Student: The target is a bacterial RNA 2',3'-cyclic phosphodiesterase: MRVFIAAIIPEEIKIEIDRYLKEIKPNWEGVKWEKYNKLHVTLKFLGGVEESSVEKIKSILEELVLPYSPFEMTILEFGGFPNLKNPRVLFIGLSENLKLLKLQGEIEERLEVLGFKKENRRFVPHVTVGRIKGRSKSRGIFPVPNNTHFFISQIAVMKSELYPEGSKHTPLSVFRLVK

The starting minibinder is: PMTIREMLQELAIVFRYEDFRDVADEISAFLDRSSSDDDMAAFIRSQLDDEDLNEFAREQFEEVLREAR

Tutor: All the structures and binding changes here are computed, not measured.

Student: The binder's E18 packs on the target's V89 and T128, hydrogen-bonds to T128 and forms a salt bridge with R131. After E18R, does predicted binding go down?

Tutor: Yes, sharply. No reliable bound pose emerges, so there are no new contacts to read. A positive side chain facing the target's R131 probably turns attraction into repulsion.

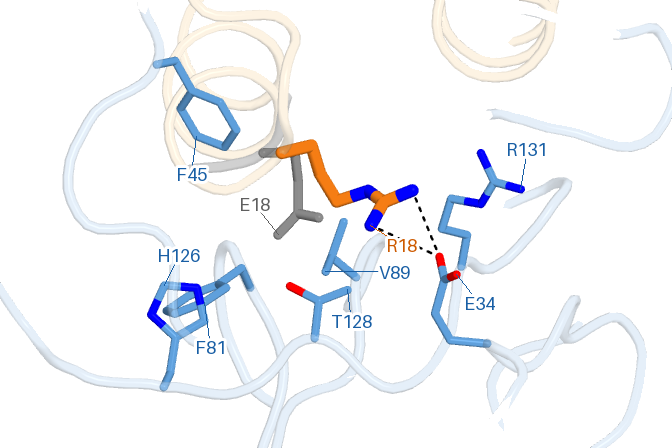
E18R near the target's V89, T128 and R131, with the old side chain gray, the new one orange and target residues blue. Here and below, any dashes link polar atoms that lie close in one sampled model; the text counts only contacts that most of the models share.

Student: The binder's L53 grazes the target's L162, and Q60 hydrogen-bonds to the target's R88 and I132 backbone. Is L53I/Q60Y predicted to at least match the start?

Tutor: No, it falls far short. I53 still grazes L162. Y60 bonds to the backbones of R88 and I132, while the binder's F56 leaves R88 and V89. The bulky ring may displace its neighbor, but the edits aren't tested separately.

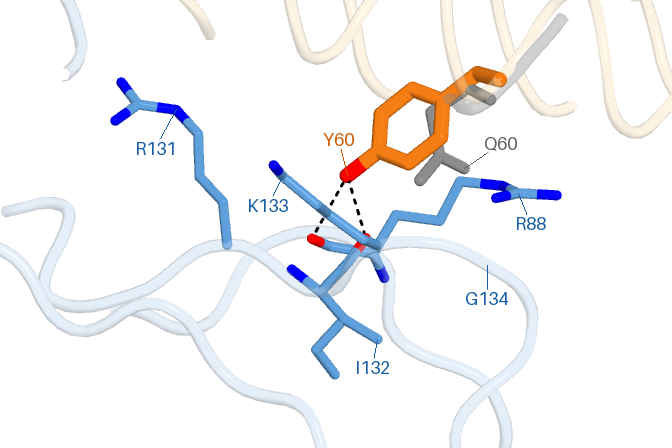
Q60Y near the target's R88 and I132.

Student: The binder's E10 touches the target's P82 and forms salt bridges with R88 and R135; its Y17 packs on the target's F81 and V124. Would E10Q/Y17F tighten or loosen the modelled grip?

Tutor: Loosen it. Q10 keeps P82 but loses the salt bridges, while F17 keeps its packing and adds the target's H126. The lost charge is a plausible cause, though the missing hydroxyl could matter too.

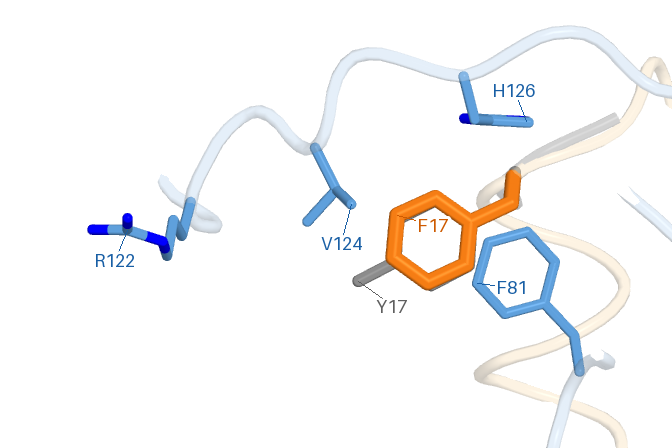
Y17F near the target's F81, V124 and H126.

Student: Does Q60T alone, replacing the glutamine bonded to the target's R88 and I132, leave predicted binding intact?

Tutor: No, it impairs it. T60 merely packs on R88. Its short, branched side chain seems unable to place a polar group where it can bond to that arginine.

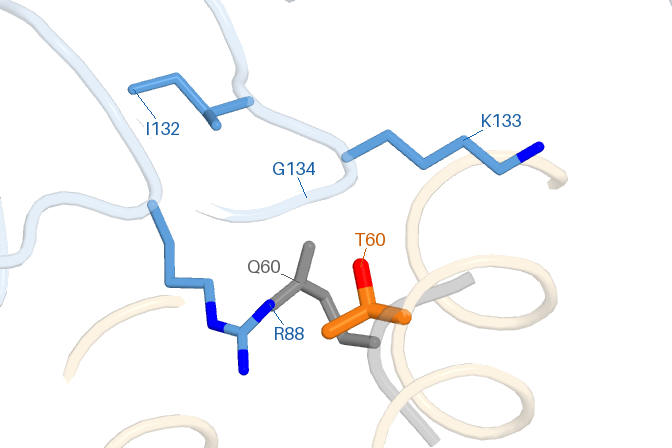
Q60T near the target's R88 and I132.

Student: The binder's I13, in helix 1, only brushes the target's R121. Does computed binding drop with I13Y?

Tutor: No, it rises instead. Y13 packs on the target's P82 and R121. A broad ring can lie against proline and arginine, probably covering surface that isoleucine misses. The binder's E10 trades its R135 salt bridge for packing on R88. This is now the best design so far, and later candidates carry I13Y.

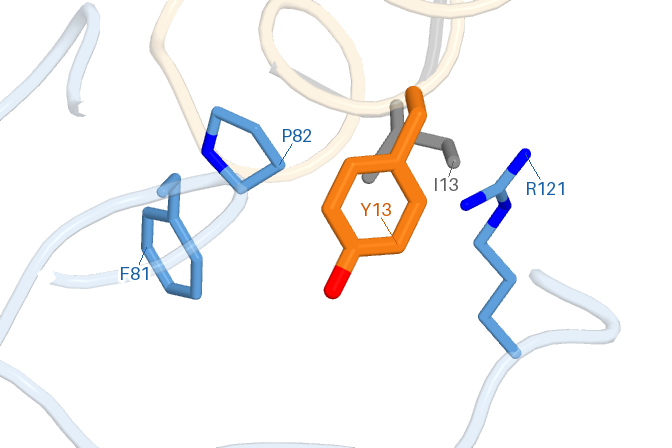
I13Y near the target's P82 and R121.

Student: In helix 4, the binder's F56 packs on the target's R88, V89 and R131. Is F56W expected to be at least as good as the best design so far?

Tutor: Yes, it about matches it. W56 keeps that packing and adds a hydrogen bond to the target's I132 backbone. Either ring appears to suit this patch, and F56 stays.

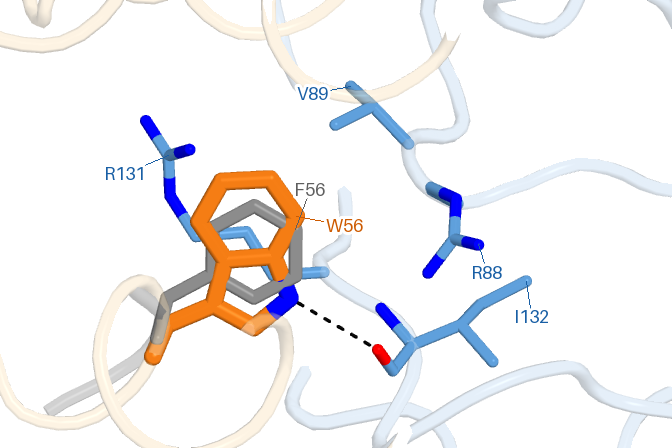
F56W near the target's R88, V89, R131 and I132.

Student: The binder's E63 barely reaches the target's G134 and R135. Would E63D tighten or loosen the predicted hold?

Tutor: Neither, likely. D63 forms a salt bridge with the target's R88, but the binder's E10 stops packing there and its D19 loses a hydrogen bond to the target's T42. These shifts may cancel, and the edit is set aside.

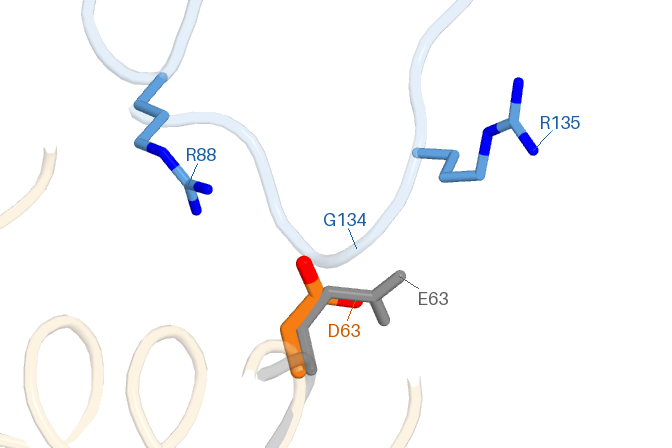
E63D near the target's R88, G134 and R135.

Student: With the binder's L53 skimming the target's L162, and Q60 bonded to R88 and I132, does modelled binding survive L53P/Q60M?

Tutor: No, it suffers badly. P53 has no lasting target contact, M60 only packs on R88, and helix 1 loses packing on R88 and V89. Methionine cannot replace the amide's hydrogen bonding, and proline may distort the loop; either could be responsible.

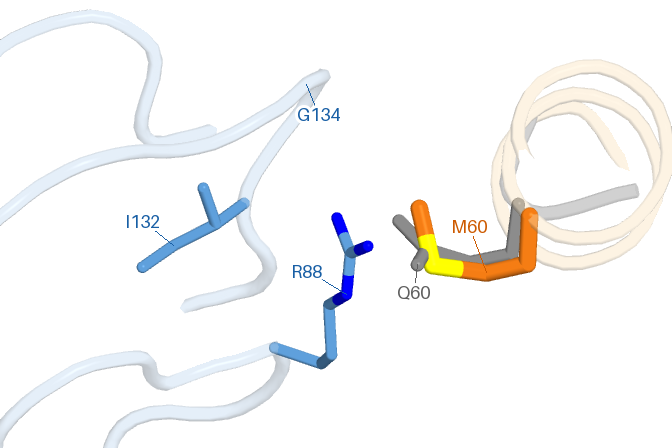
Q60M near the target's R88 and I132.

Student: The binder's E55 makes a salt bridge with the target's K32. After E55V, does predicted binding fall?

Tutor: No, it stays about level. V55 lightly touches the target's L162, Y163 and P164. The salt bridge may be worth little, as is common where water competes. E55 remains.

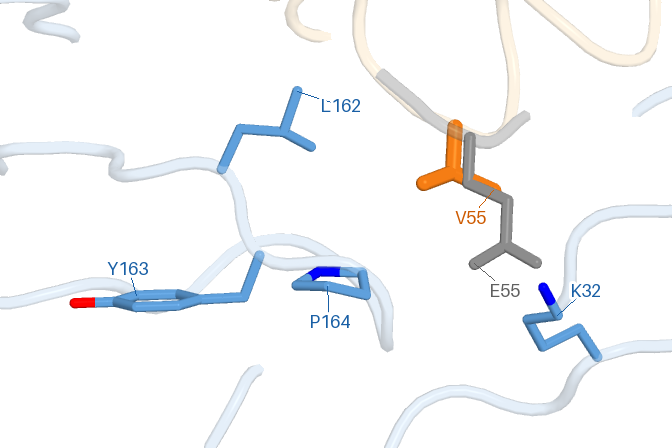
E55V near the target's K32, L162, Y163 and P164.

Student: The binder's D19 packs on the target's F4 and F45 and hydrogen-bonds to T42 and, through its backbone, R2. The binder's E67 pairs with the target's R135. Does D19Y/E67Y measure up to the best design so far in the prediction?

Tutor: No, it falls short. Y19 keeps only R2 and F45, and Y67 finds no stable contact. Removing acids from beside a positively charged surface probably hurts, though I can't divide the cost between them.

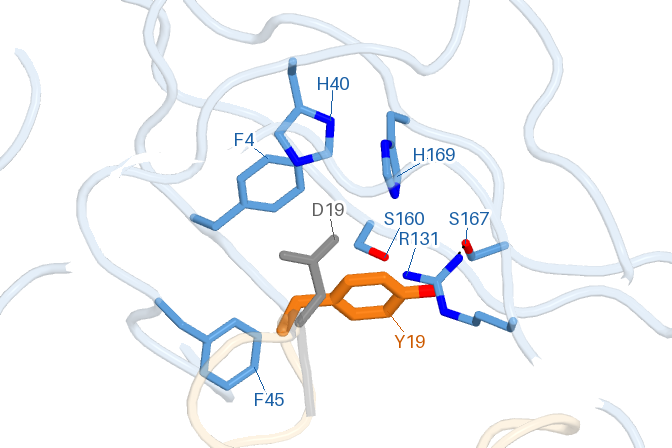
D19Y near the target's F4, H40 and F45.

Student: Would E18D, shortening the acid that meets the target's V89, T128 and R131, strengthen or weaken computed binding?

Tutor: Probably neither. D18 keeps the T128 hydrogen bond, the R131 salt bridge and the V89 packing. Charge seems to matter more than length here. E18 is retained.

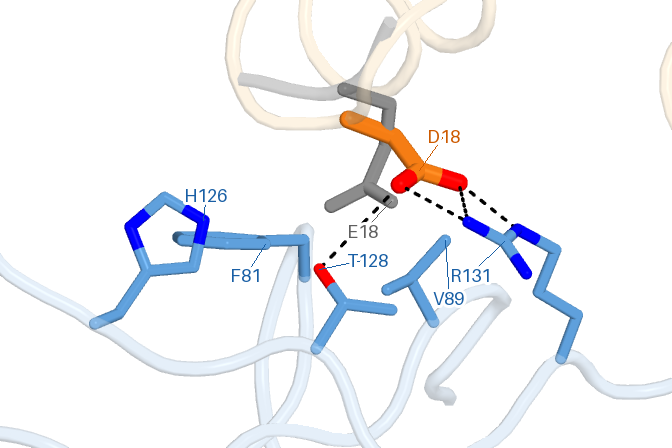
E18D near the target's V89, T128 and R131.

Student: The binder's E10 now packs on the target's P82 and R88, with a salt bridge to R88. Does E10S leave predicted binding intact?

Tutor: No, it weakens it. S10 hardly touches P82, and the binder's L11 also loses R88. Together with the candidate containing E10Q, this suggests that the position needs an acid long enough to reach the arginine.

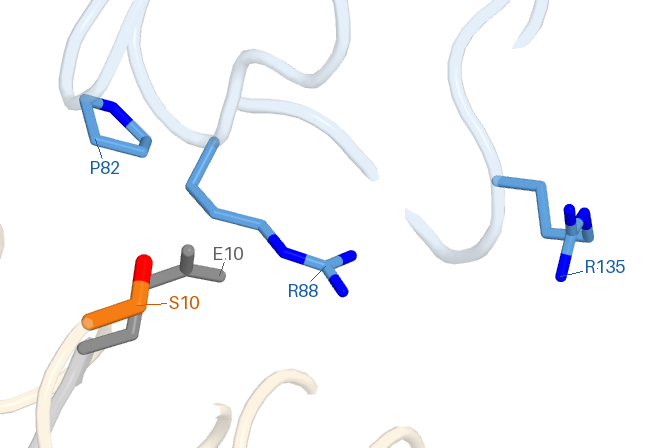
E10S near the target's P82, R88 and R135.

Student: The binder's D22 pairs with the target's R2 and packs on F45, while Q60 still bonds to R88 and I132. Does expected binding go down with D22E/Q60E?

Tutor: Yes, a long way. E22 keeps R2 and bonds to the target's G48 backbone, but leaves F45. E60 forms a salt bridge with R88 and loses I132, while the binder's E10 switches from R88 to R135. The acids may compete for R88, although D22E could share the blame.

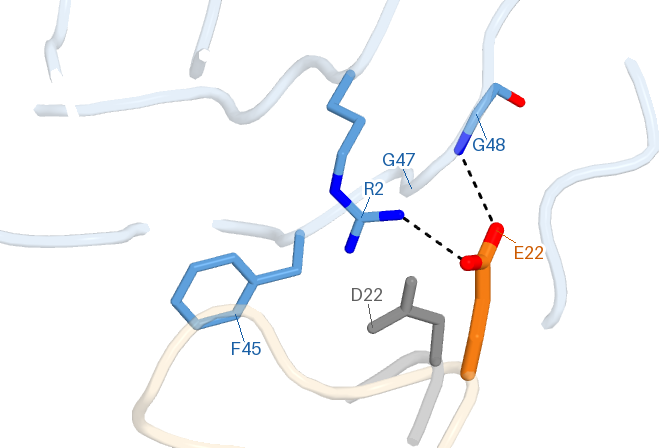
D22E near the target's R2, F45 and G48.

Student: Take that same Q60, along with the binder's E63, which skims the target's G134 and R135. Is Q60N/E63D predicted to clear the bar set by the best design so far?

Tutor: Yes, and it surpasses it. N60 hydrogen-bonds to R88, though no longer to I132, and D63 forms a salt bridge with R88. The binder's D19 also gains bonds to the target's R2 and S160. Since E63D alone is neutral, Q60N appears necessary, by itself or in cooperation. A shorter neutral amide may hold R88 while leaving room for the aspartate. Both edits carry forward.

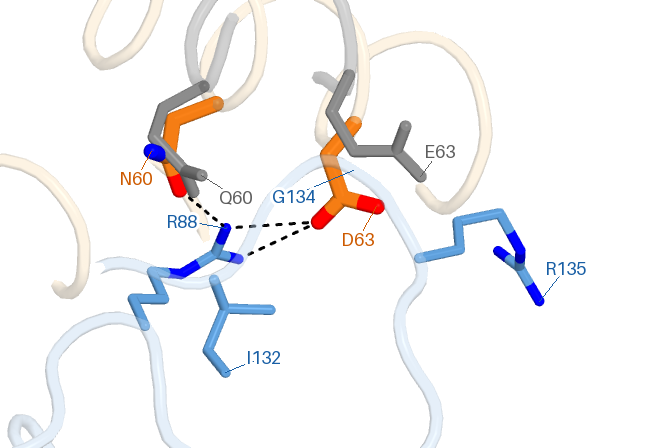
Q60N/E63D near the target's R88, I132, G134 and R135.

Student: The binder's loop residue N54 hydrogen-bonds to the backbone of the target's Y163 and G166. Would N54L tighten or loosen the modelled grip?

Tutor: Loosen it greatly, leaving no trustworthy pose. Leucine is similar in size, but its side chain cannot hydrogen-bond, so an anchor to that stretch of backbone is presumably lost.

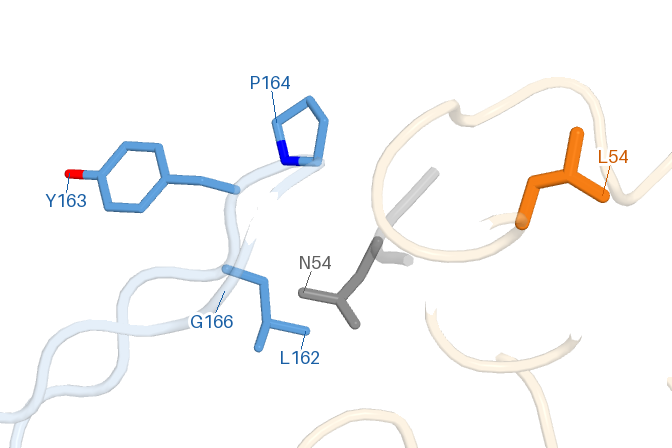
N54L, laid onto the earlier design's pose, near the target's Y163 and G166.

Student: The binder's Y17 packs on the target's F81, R121 and V124 and bonds to the R122 backbone; E18 engages V89, T128 and R131. Is predicted binding preserved with Y17L/E18D?

Tutor: No, it drops steeply. D18 keeps its partners. L17 keeps F81 and bonds through its backbone to the target's H126, but loses R121, R122 and V124. E18D is neutral in an earlier design, so losing tyrosine's ring and hydroxyl is the likelier cause.

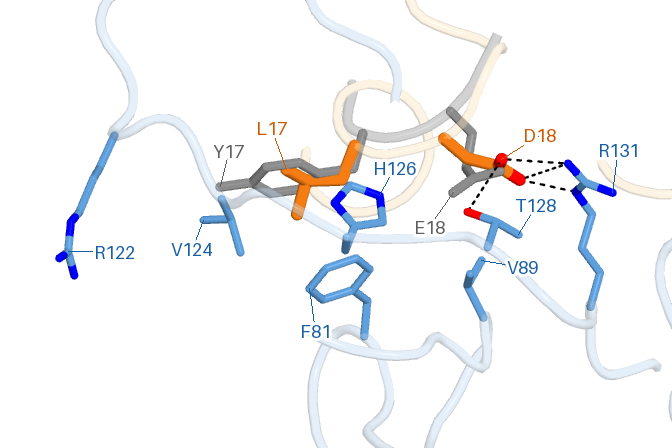
Y17L/E18D near the target's F81, R122, V124, T128 and R131.

Student: In helix 4, the binder's E59 packs on the target's K133. Does computed binding decline after E59G?

Tutor: No, it goes up. G59 scarcely touches the target's K133 and G134, while the binder's V14 regains V89 and E18 packs on T128 again. Glycine usually destabilizes helices, and the contacts don't clearly explain the gain; perhaps the binder seats better without that side chain. E59G joins the best design so far.

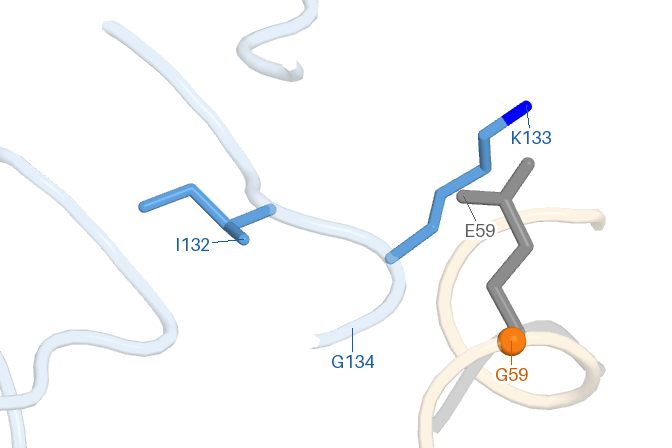
E59G near the target's K133 and G134.

Student: The binder's E18 packs on the target's V89 and T128 and bonds to T128 and R131. Is E18L expected to equal the best design so far?

Tutor: No, it falls short. L18 packs on all of them but makes no hydrogen bond or salt bridge, and the binder's Y17 loses the target's R122 and V124. Packing alone apparently cannot replace the carboxylate.

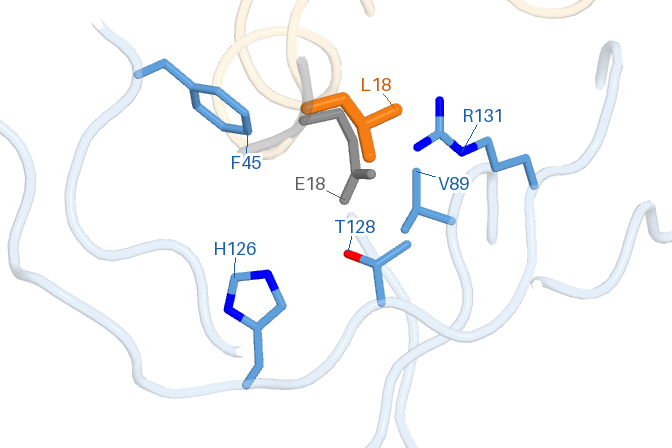
E18L near the target's V89, T128 and R131.

Student: Which design is best overall?

Tutor: The one carrying I13Y/E59G/Q60N/E63D, which has a confidently modelled interface and is predicted to bind far better than the start: PMTIREMLQELAYVFRYEDFRDVADEISAFLDRSSSDDDMAAFIRSQLDDEDLNEFARGNFEDVLREAR

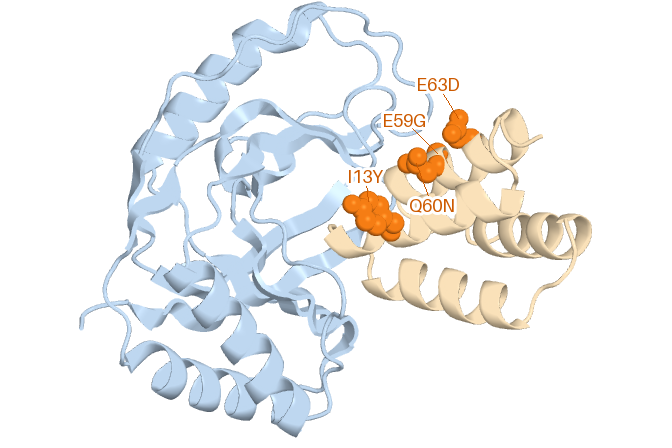
The final complex, with the target pale blue, the binder pale orange and the side chains that differ from the start as orange spheres.

Student: What does this target want from a binder?

Tutor: The predictions favor acids facing its arginines: binder position 18, glutamate or aspartate, against the target's R131 and T128, and E10 against its R88. The binder's D19 and D22 face the target's R2, and E67 faces R135, though their individual worth is untested.

They also favor aromatic rings: tyrosines at binder positions 13 and 17 over the target's F81, P82, R121 and V124, and phenylalanine or tryptophan at 56 against its R88, V89 and R131. Neutral amides suit binder position 54, for the target's Y163 and G166 backbone, and position 60, where asparagine works with D63 at R88. Binder position 55 tolerates valine, and 59 does better as glycine.

Avoid a positive or hydrophobic side chain at binder position 18, removing the acid at 10, and leucine at 54 or probably 17. Every candidate without an amide at 60 is predicted to bind less well, even the one that gains a salt bridge there.